Target, a polymerase nucleotidyl transferase domain-containing protein from Chloroflexota (possibly one domain of it): MNFDQIRQFAPQLFKIAQKYGILKIYVFGSIARGNSTLQSDVDFLVEMQEGRSLFGIAGFGYEAEKLLGIRVDVVPLSTLVHINDQEFVVNIQKEAIAL

Starting binder, a 126-residue nanobody: QVQLQESGGGLVQAGGSLRLSCAASGGISSLYGMAWFRQAPGKAREFAAGISRDGDYIDYEDSVKGRFTISRDNAKNTMYLQMNSLKPEDTAVYYCAAIVFDLDYINRGSTGEAYWGKGTQVTVSS

Backbone model:
């Protein structure tokens, strides 16, 4: 699946995101770089509404997987500061594409 | 891989109580917390309650506040959901979820995952 295919699902993804208190959805990883395979996961970076817990990410991931028919990984923007690999964090921020 | 096993579901009359358990096994070094979701017939899976790894943050869906109590026994790696004053509307399959963030993102390309149990049925008769 490529980025243009994911973008076609954006209205449905935003509806799911709203349910779980997600304000913004970005794509990163191989899909954002344009080098995804048929086996590639979809990597979402999400911005949570202020004051919302992170438990809703499990719900968003589950429903997004059902919608897209492929594995989905979900990373909250707020957790990036805790990642030890600084180069990885910088690369996500550079490559992320807003839906 | 994290493995989750729910138990404690069953049939109960309205006003009754049940206690669900979710035993976690496998490596969970980056656990953010655990949660209960529920799925009523013909409906989407919905958040019910969550508890952080250290037990210092707890969240409830509004419809269960005051009736459900989530807790965790870290020595047993087990989460519990005490469900009191049950209503027919609480009838659902209850799923345990473990929310994991891998803070050492070196392999696999993933820093956020949810692991799910197979679910336990709760049926509340009127």
């Amino acid at each position: 699946m490529n980025f243009d295919q994911i973008r076609q699902f954006a209205p449905q993804l935003f509806k799911i995101a709203q349910k779980y208190g997600i304000l913004k959805i970005y794509v990163f990883g191989s899909i954002a770089r344009g080098n995804s395979t048929l086996q590639s996961d979809v990597d979402f970076l999400v911005e949570m509404q202020e004051g919302r817990s992170l438990f809703g990410i499990a719900g968003f991931g589950y429903e997004a997987e059902k919608l897209l028919g492929i594995r989905v990984d979900v990373v909250p923007l707020s957790t990036l500061v805790h990642i030890n690999d600084q180069e990885f964090v910088v690369n996500i921020q550079k490559e992320a594409i807003a839906l | 891989q994290v493995q989750l096993q729910e138990s404690g579901g069953g049939l109960v009359q309205a006003g009754g109580s049940l206690r669900l358990s979710c035993a976690a096994s496998g490596g969970i070094s980056s656990l953010y917390g655990m949660a209960w979701f529920r799925q009523a017939p013909g409906k989407a899976r919905e958040f019910a309650a969550g508890i952080s790894r250290d037990g210092d943050y707890i969240d409830y869906e509004d419809s269960v506040k005051g009736r459900f109590t989530i807790s965790r026994d870290n020595a047993k790696n087990t989460m519990y959901l005490q469900m009191n004053s049950l209503k027919p509307e609480d009838t659902a399959v209850y799923y345990c979820a473990a929310i994991v963030f891998d803070l050492d993102y070196i392999n696999r390309g993933s820093t956020g995952e949810a692991y799910w149990g197979k679910g336990t049925q709760v049926t509340v008769s009127s």

The site comprised a largely hydrophobic helical surface around target Leu54, Phe55, Ala58 and Tyr62, a neighboring strand from Val72 to Pro76, and a patch including Asn84 and Phe88. The nanobody met it with its framework and all three binding loops, CDR1 to CDR3. Residues are numbered sequentially along each chain, without an antibody numbering scheme.

All structures and effects on binding were computed rather than measured. Each candidate was compared with the parent sequence, the best design up to that point.

## Candidate 1

Tyr32Leu, in CDR1, was predicted to destabilize the complex. The tyrosine had hydrogen-bonded to the backbone of target Leu54 and packed against Leu54 and Phe55. Leucine, shorter and without a hydroxyl, kept no stable contact, and the hydrogen bond from binder Asp59 to target Ser53 also disappeared.

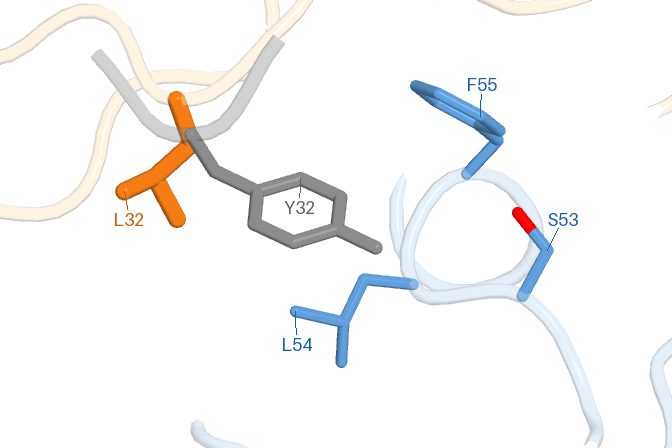
Tyr32Leu beside target Ser53, Leu54 and Phe55, with the old side chain gray, the new one orange and target residues blue. The close-ups each come from a single predicted structure, whose polar contacts are dashed; the text follows the consensus of the predictions, so the two can differ.

## Candidate 2

With Ala35Tyr + Tyr105His, predicted binding was far weaker. Binder Ala35 had rested against target Phe55, and Tyr105, in CDR3, against target Phe88. No reliable pose emerged, so crowding at 35 and poorer packing at 105 remained only possible causes.

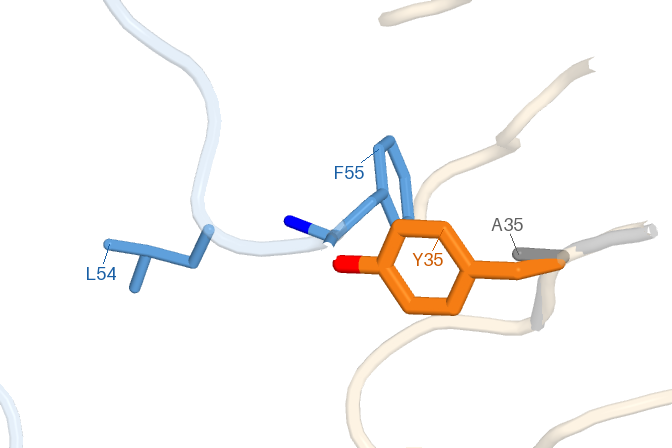
Ala35Tyr near target Leu54 and Phe55, superimposed on the parent's pose.

## Candidate 3

Ile99Gly + Phe101Gly, both in CDR3, was far inferior by the score. Ile99 had covered target Ala58, while Phe101 lay against target Leu54, Ile57, Pro76 and Thr79. The candidate could not be placed with confidence, plausibly because two glycines removed hydrophobic surface and loosened the loop.

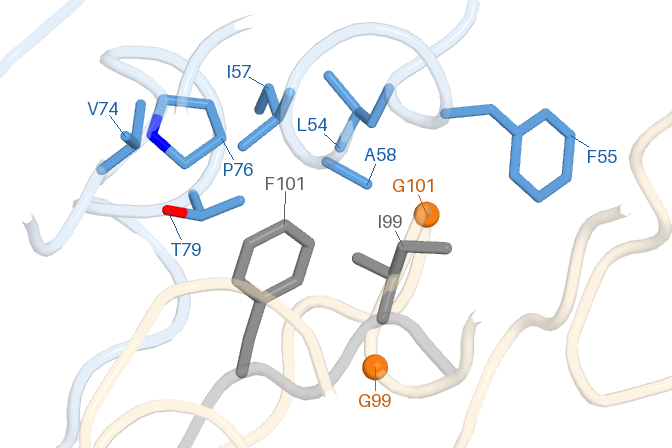
Ile99Gly + Phe101Gly on the parent's pose, near target Leu54, Ile57, Ala58, Pro76 and Thr79.

## Candidate 4

Ala35Tyr + Gly112Met was predicted to destabilize the complex severely. Both enlarged small residues: Ala35 against target Phe55, and Gly112, in CDR3, which grazed target Asp73 and Val74. The pose became uncertain. Ala35Tyr had now appeared in two large losses, though never alone.

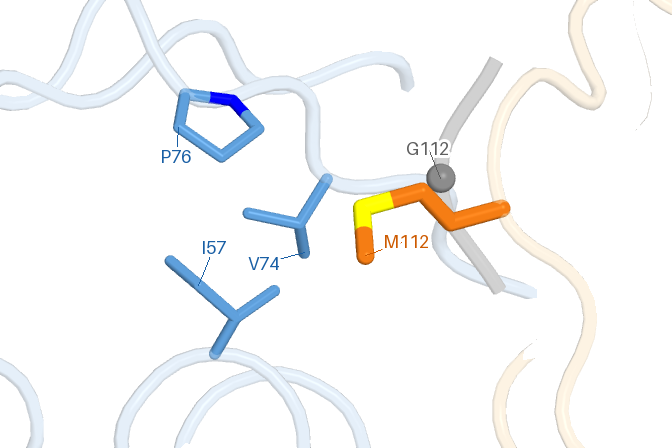
Gly112Met near target Ile57, Val74 and Pro76.

## Candidate 5

Tyr57Ile, in CDR2, made predicted binding far stronger. The tyrosine had packed against target Ser53 and Phe55, whereas isoleucine only brushed them. The contacts did not explain the gain, although a smaller side chain may have let the surrounding surfaces settle together. This candidate became the parent sequence.

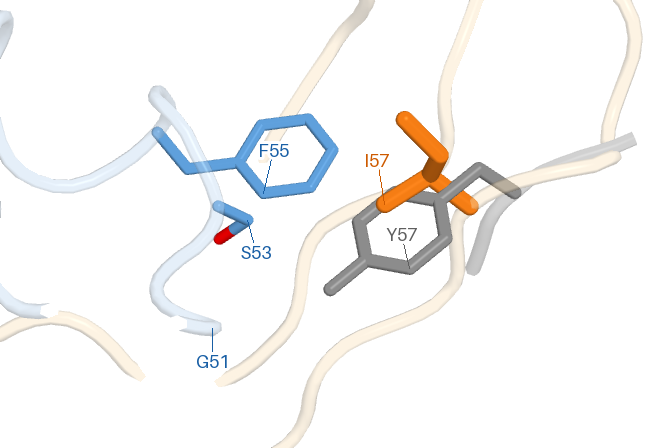
Tyr57Ile beside target Gly51, Ser53 and Phe55.

## Candidate 6

Leu103Pro + Thr111Ser, both in CDR3, was superior by the score. In the current parent, Leu103 packed against target Ile83; proline instead formed a backbone-to-backbone hydrogen bond with target Asn84. Thr111 had no persistent contact, and serine only skimmed target Asp73 and Val74. Proline restricts the backbone and may have steadied the loop, but neither change was tested alone. Both were carried forward.

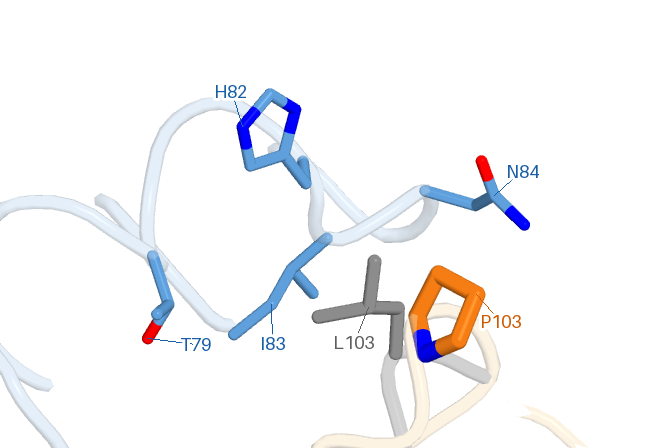
Leu103Pro near target Thr79, His82, Ile83 and Asn84.

## Candidate 7

Ser111Asn left predicted binding essentially unchanged. Both small polar residues made only glancing contact with target Asp73 and Val74, so the amide apparently added nothing. The parent kept serine.

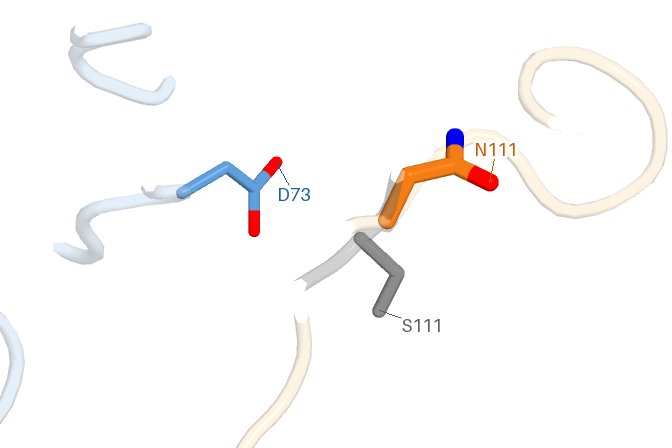
Ser111Asn beside target Asp73.

## Candidate 8

For Gly33Ser + Ser110Ala, predicted binding was much weaker. Gly33, in CDR1, had lightly touched target Phe55, and Ser110, in CDR3, had no stable partner. Such sparse contacts did not explain why no reliable pose was found; altered loop shape was one possibility.

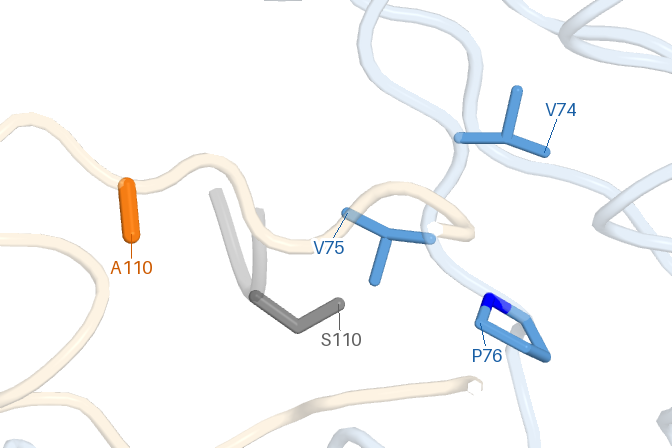
Ser110Ala near target Val74, Val75 and Pro76, superimposed on the parent's pose.

## Candidate 9

Gly50Phe + Ile57Lys, both in CDR2, was predicted to destabilize the complex greatly. Both original residues had sat at the edge of target Phe55, with binder Ile57 also near target Ser53. The resulting pose was unreliable. Either a bulky ring or a charge could have been unwelcome beside this hydrophobic residue.

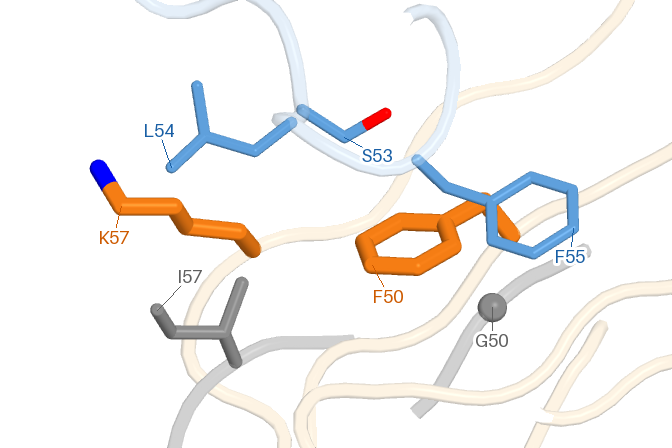
Gly50Phe + Ile57Lys near target Ser53, Leu54 and Phe55.

## Candidate 10

Tyr105Trp + Glu113Ser, both in CDR3, was predicted to stabilize the complex. Tyrosine had reached only target Phe88, while the larger tryptophan also covered target Phe28 and Val75. Glu113 had lacked a steady partner, whereas serine packed against target Val74 and hydrogen-bonded to its backbone. Binder Ile57 also settled onto target Phe55. Either change could have contributed, and both entered the parent sequence.

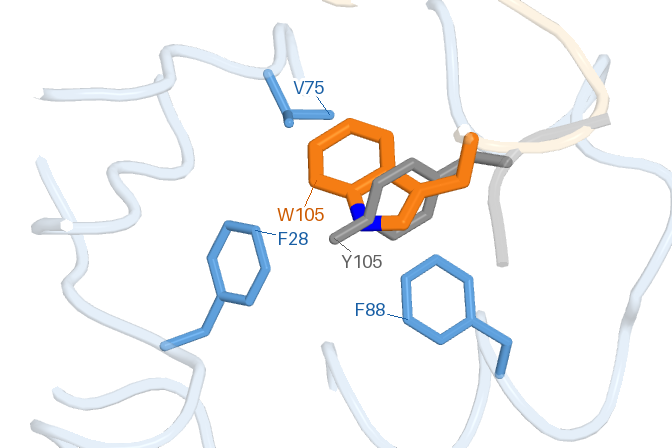
Tyr105Trp beside target Phe28, Val75 and Phe88.

## Candidate 11

By the score, Asp59Leu + Ala114Pro was far inferior. At 59, in CDR2, leucine still packed against target Phe55 but could not make aspartate's hydrogen bond to target Ser53. At 114, in CDR3, proline kept alanine's contact with target Ala58. Packing shifted elsewhere, and binder Pro103 lost its bond to target Asn84. The missing bonds or a distorted CDR3 could have accounted for the loss.

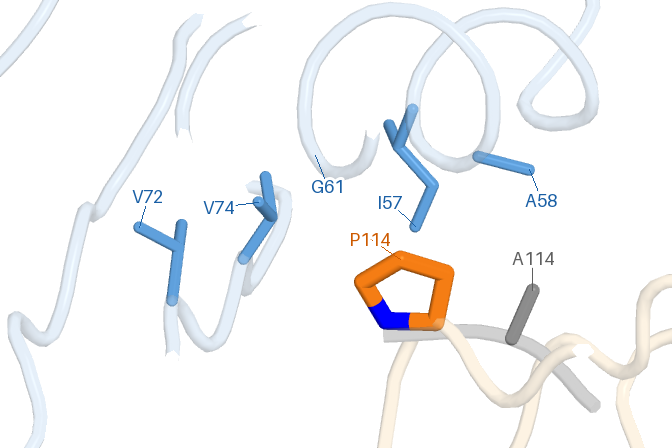
Ala114Pro near target Ile57, Ala58, Gly61, Val72 and Val74.

## Candidate 12

Ser113Asp weakened predicted binding. Aspartate gained a salt bridge with target Arg71, but gave up serine's contacts with target Val74 and lay close to the like charge of target Asp73. The salt bridge apparently did not repay those costs.

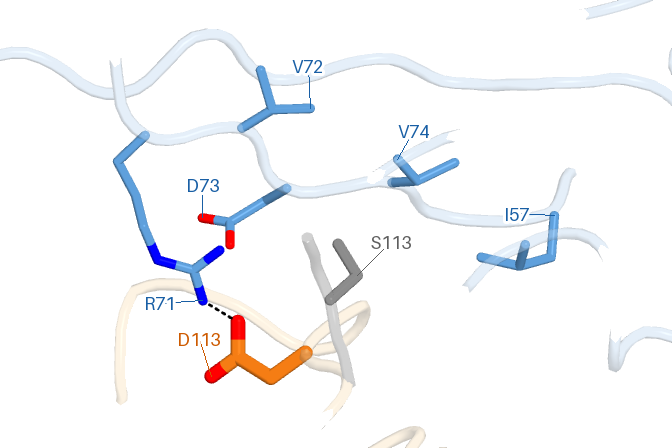
Ser113Asp beside target Arg71, Asp73 and Val74.

## Candidate 13

Predicted binding was far weaker with Tyr32Phe + Gly50Ser. Phenylalanine retained the ring but lacked the hydroxyl for bonding to the backbone of target Leu54, while serine added bulk where glycine had just reached target Phe55. No dependable pose resulted, and the two effects could not be separated.

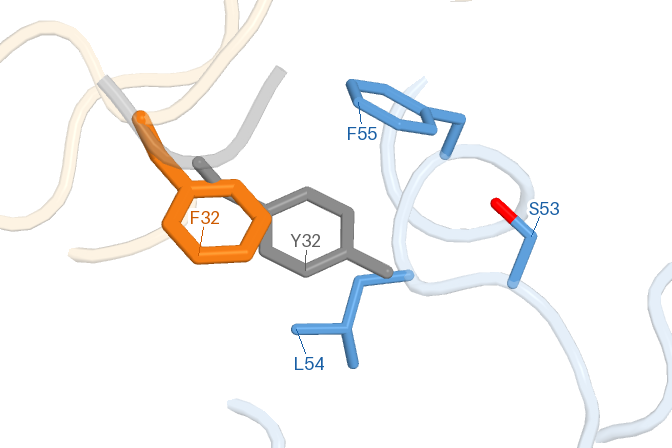
Tyr32Phe beside target Ser53, Leu54 and Phe55.

## Candidate 14

Gly112Ala was inferior by the score. In this parent, the glycine backbone hydrogen-bonded to target Glu65; alanine lost that bond and merely brushed target Asp73 and Val74. Binder Ala35 and Ile57 also lost their packing against target Phe55, and binder Pro103 its bond to target Asn84. Such distant effects from one methyl group suggested that the loop needed glycine's small size or conformational freedom.

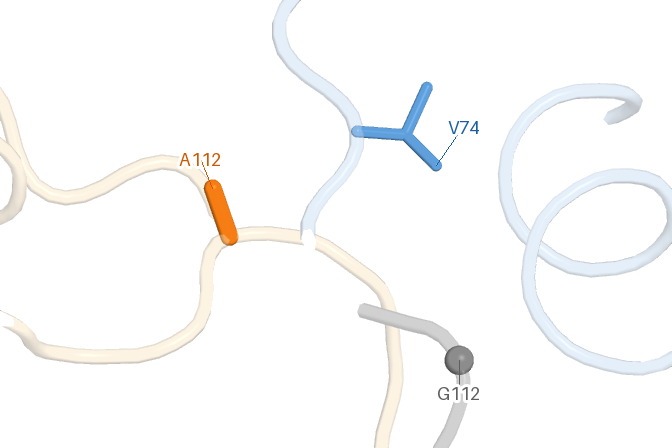
Gly112Ala near target Val74, with the parent superimposed on the new pose.

## Candidate 15

Tyr32Gly was predicted to destabilize the complex substantially. Glycine lost the hydrogen bond to target Leu54 and the packing against Leu54 and Phe55. Other contacts rearranged, with binder Ala35 leaving target Phe55 and binder Phe37 leaving target Tyr20. Together with the leucine result, this suggested that tyrosine anchored this side of the interface.

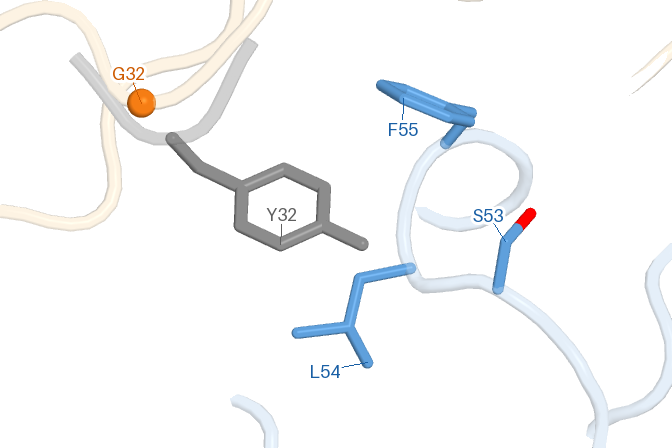
Tyr32Gly beside target Ser53, Leu54 and Phe55.

## Candidate 16

Phe101Tyr + Ser110Arg gave much weaker predicted binding. Tyrosine kept target Thr79 and reached His82, but lost phenylalanine's contacts with target Leu54, Ile57 and Pro76, perhaps because its hydroxyl suited that nonpolar pocket poorly. Ser110 had by now acquired a backbone hydrogen bond to target Arg71; arginine lost it and brought two positive charges together. Either change could have been responsible.

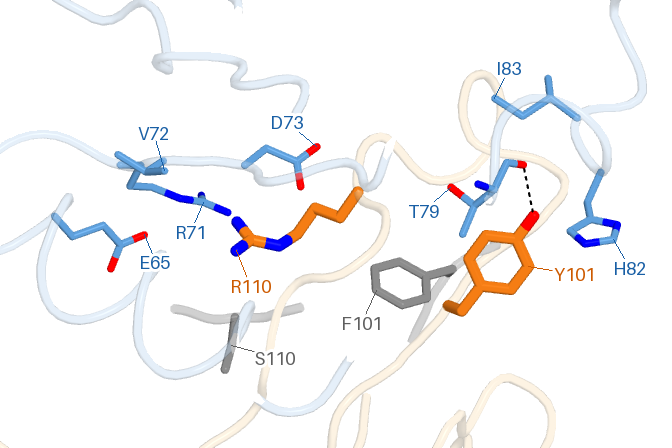
Phe101Tyr + Ser110Arg near target Arg71, Asp73, Thr79 and His82.

## Candidate 17

Asp104Asn, in CDR3, was predicted to destabilize the complex. Aspartate had hydrogen-bonded to target Asn84, which the similarly sized asparagine scarcely reached. The charged carboxylate was probably the better hydrogen-bond acceptor, and the parent kept it.

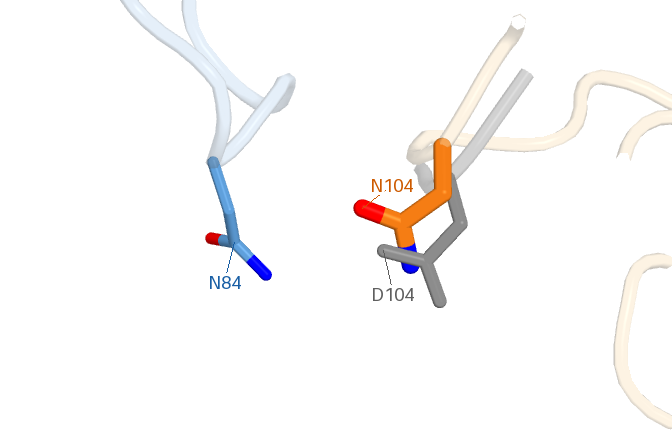
Asp104Asn beside target Asn84.

## The resulting design

The best design was candidate 10, carrying Tyr57Ile + Leu103Pro + Tyr105Trp + Thr111Ser + Glu113Ser. It was far superior to the starting nanobody by the score, and its interface was predicted with confidence.

Final sequence: QVQLQESGGGLVQAGGSLRLSCAASGGISSLYGMAWFRQAPGKAREFAAGISRDGDIIDYEDSVKGRFTISRDNAKNTMYLQMNSLKPEDTAVYYCAAIVFDPDWINRGSSGSAYWGKGTQVTVSS

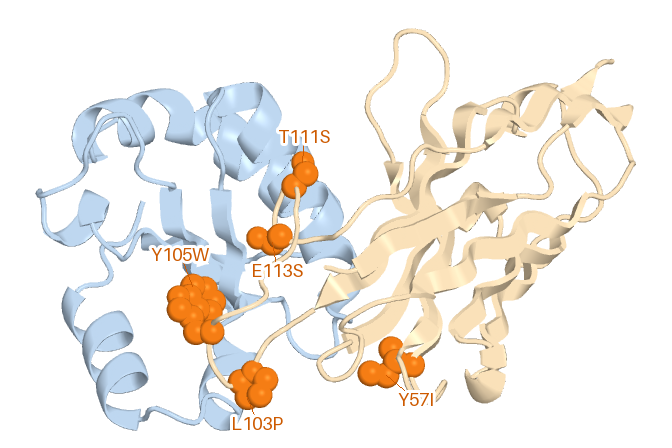
The final complex, with the target pale blue, the binder pale orange and the changed side chains as orange spheres.

## What the target wanted

The predictions favored close hydrophobic coverage of the helical surface. Binder Tyr32 supplied both a ring and a hydrogen bond at target Leu54, and Phe101 filled the nonpolar pocket nearby. Around target Phe55, they favored isoleucine over tyrosine at binder position 57, with small residues at 33, 35 and 50, although enlargements there were tested only in pairs. Binder Phe37, Arg45, Phe47 and Trp116 supplied framework contacts that were never varied.

In CDR3, the favored combination placed a large aromatic at 105 against target Phe28, Val75 and Phe88, with Pro103 and Asp104 bonding to target Asn84. Along the strand, it used small residues: Ser110, Ser111, Gly112 and Ser113 hydrogen-bonded to target Arg71, Glu65 and Val74, while binder Arg108 formed a salt bridge with target Asp73.

The predictions disfavored replacing binder Tyr32, Gly112 or Asp104, or putting aspartate at 113 beside target Asp73. Less certainly, since the evidence came from paired changes, they argued against altering binder Phe101, removing the bond from binder Asp59 to target Ser53, or placing a positive charge at 110 beside target Arg71.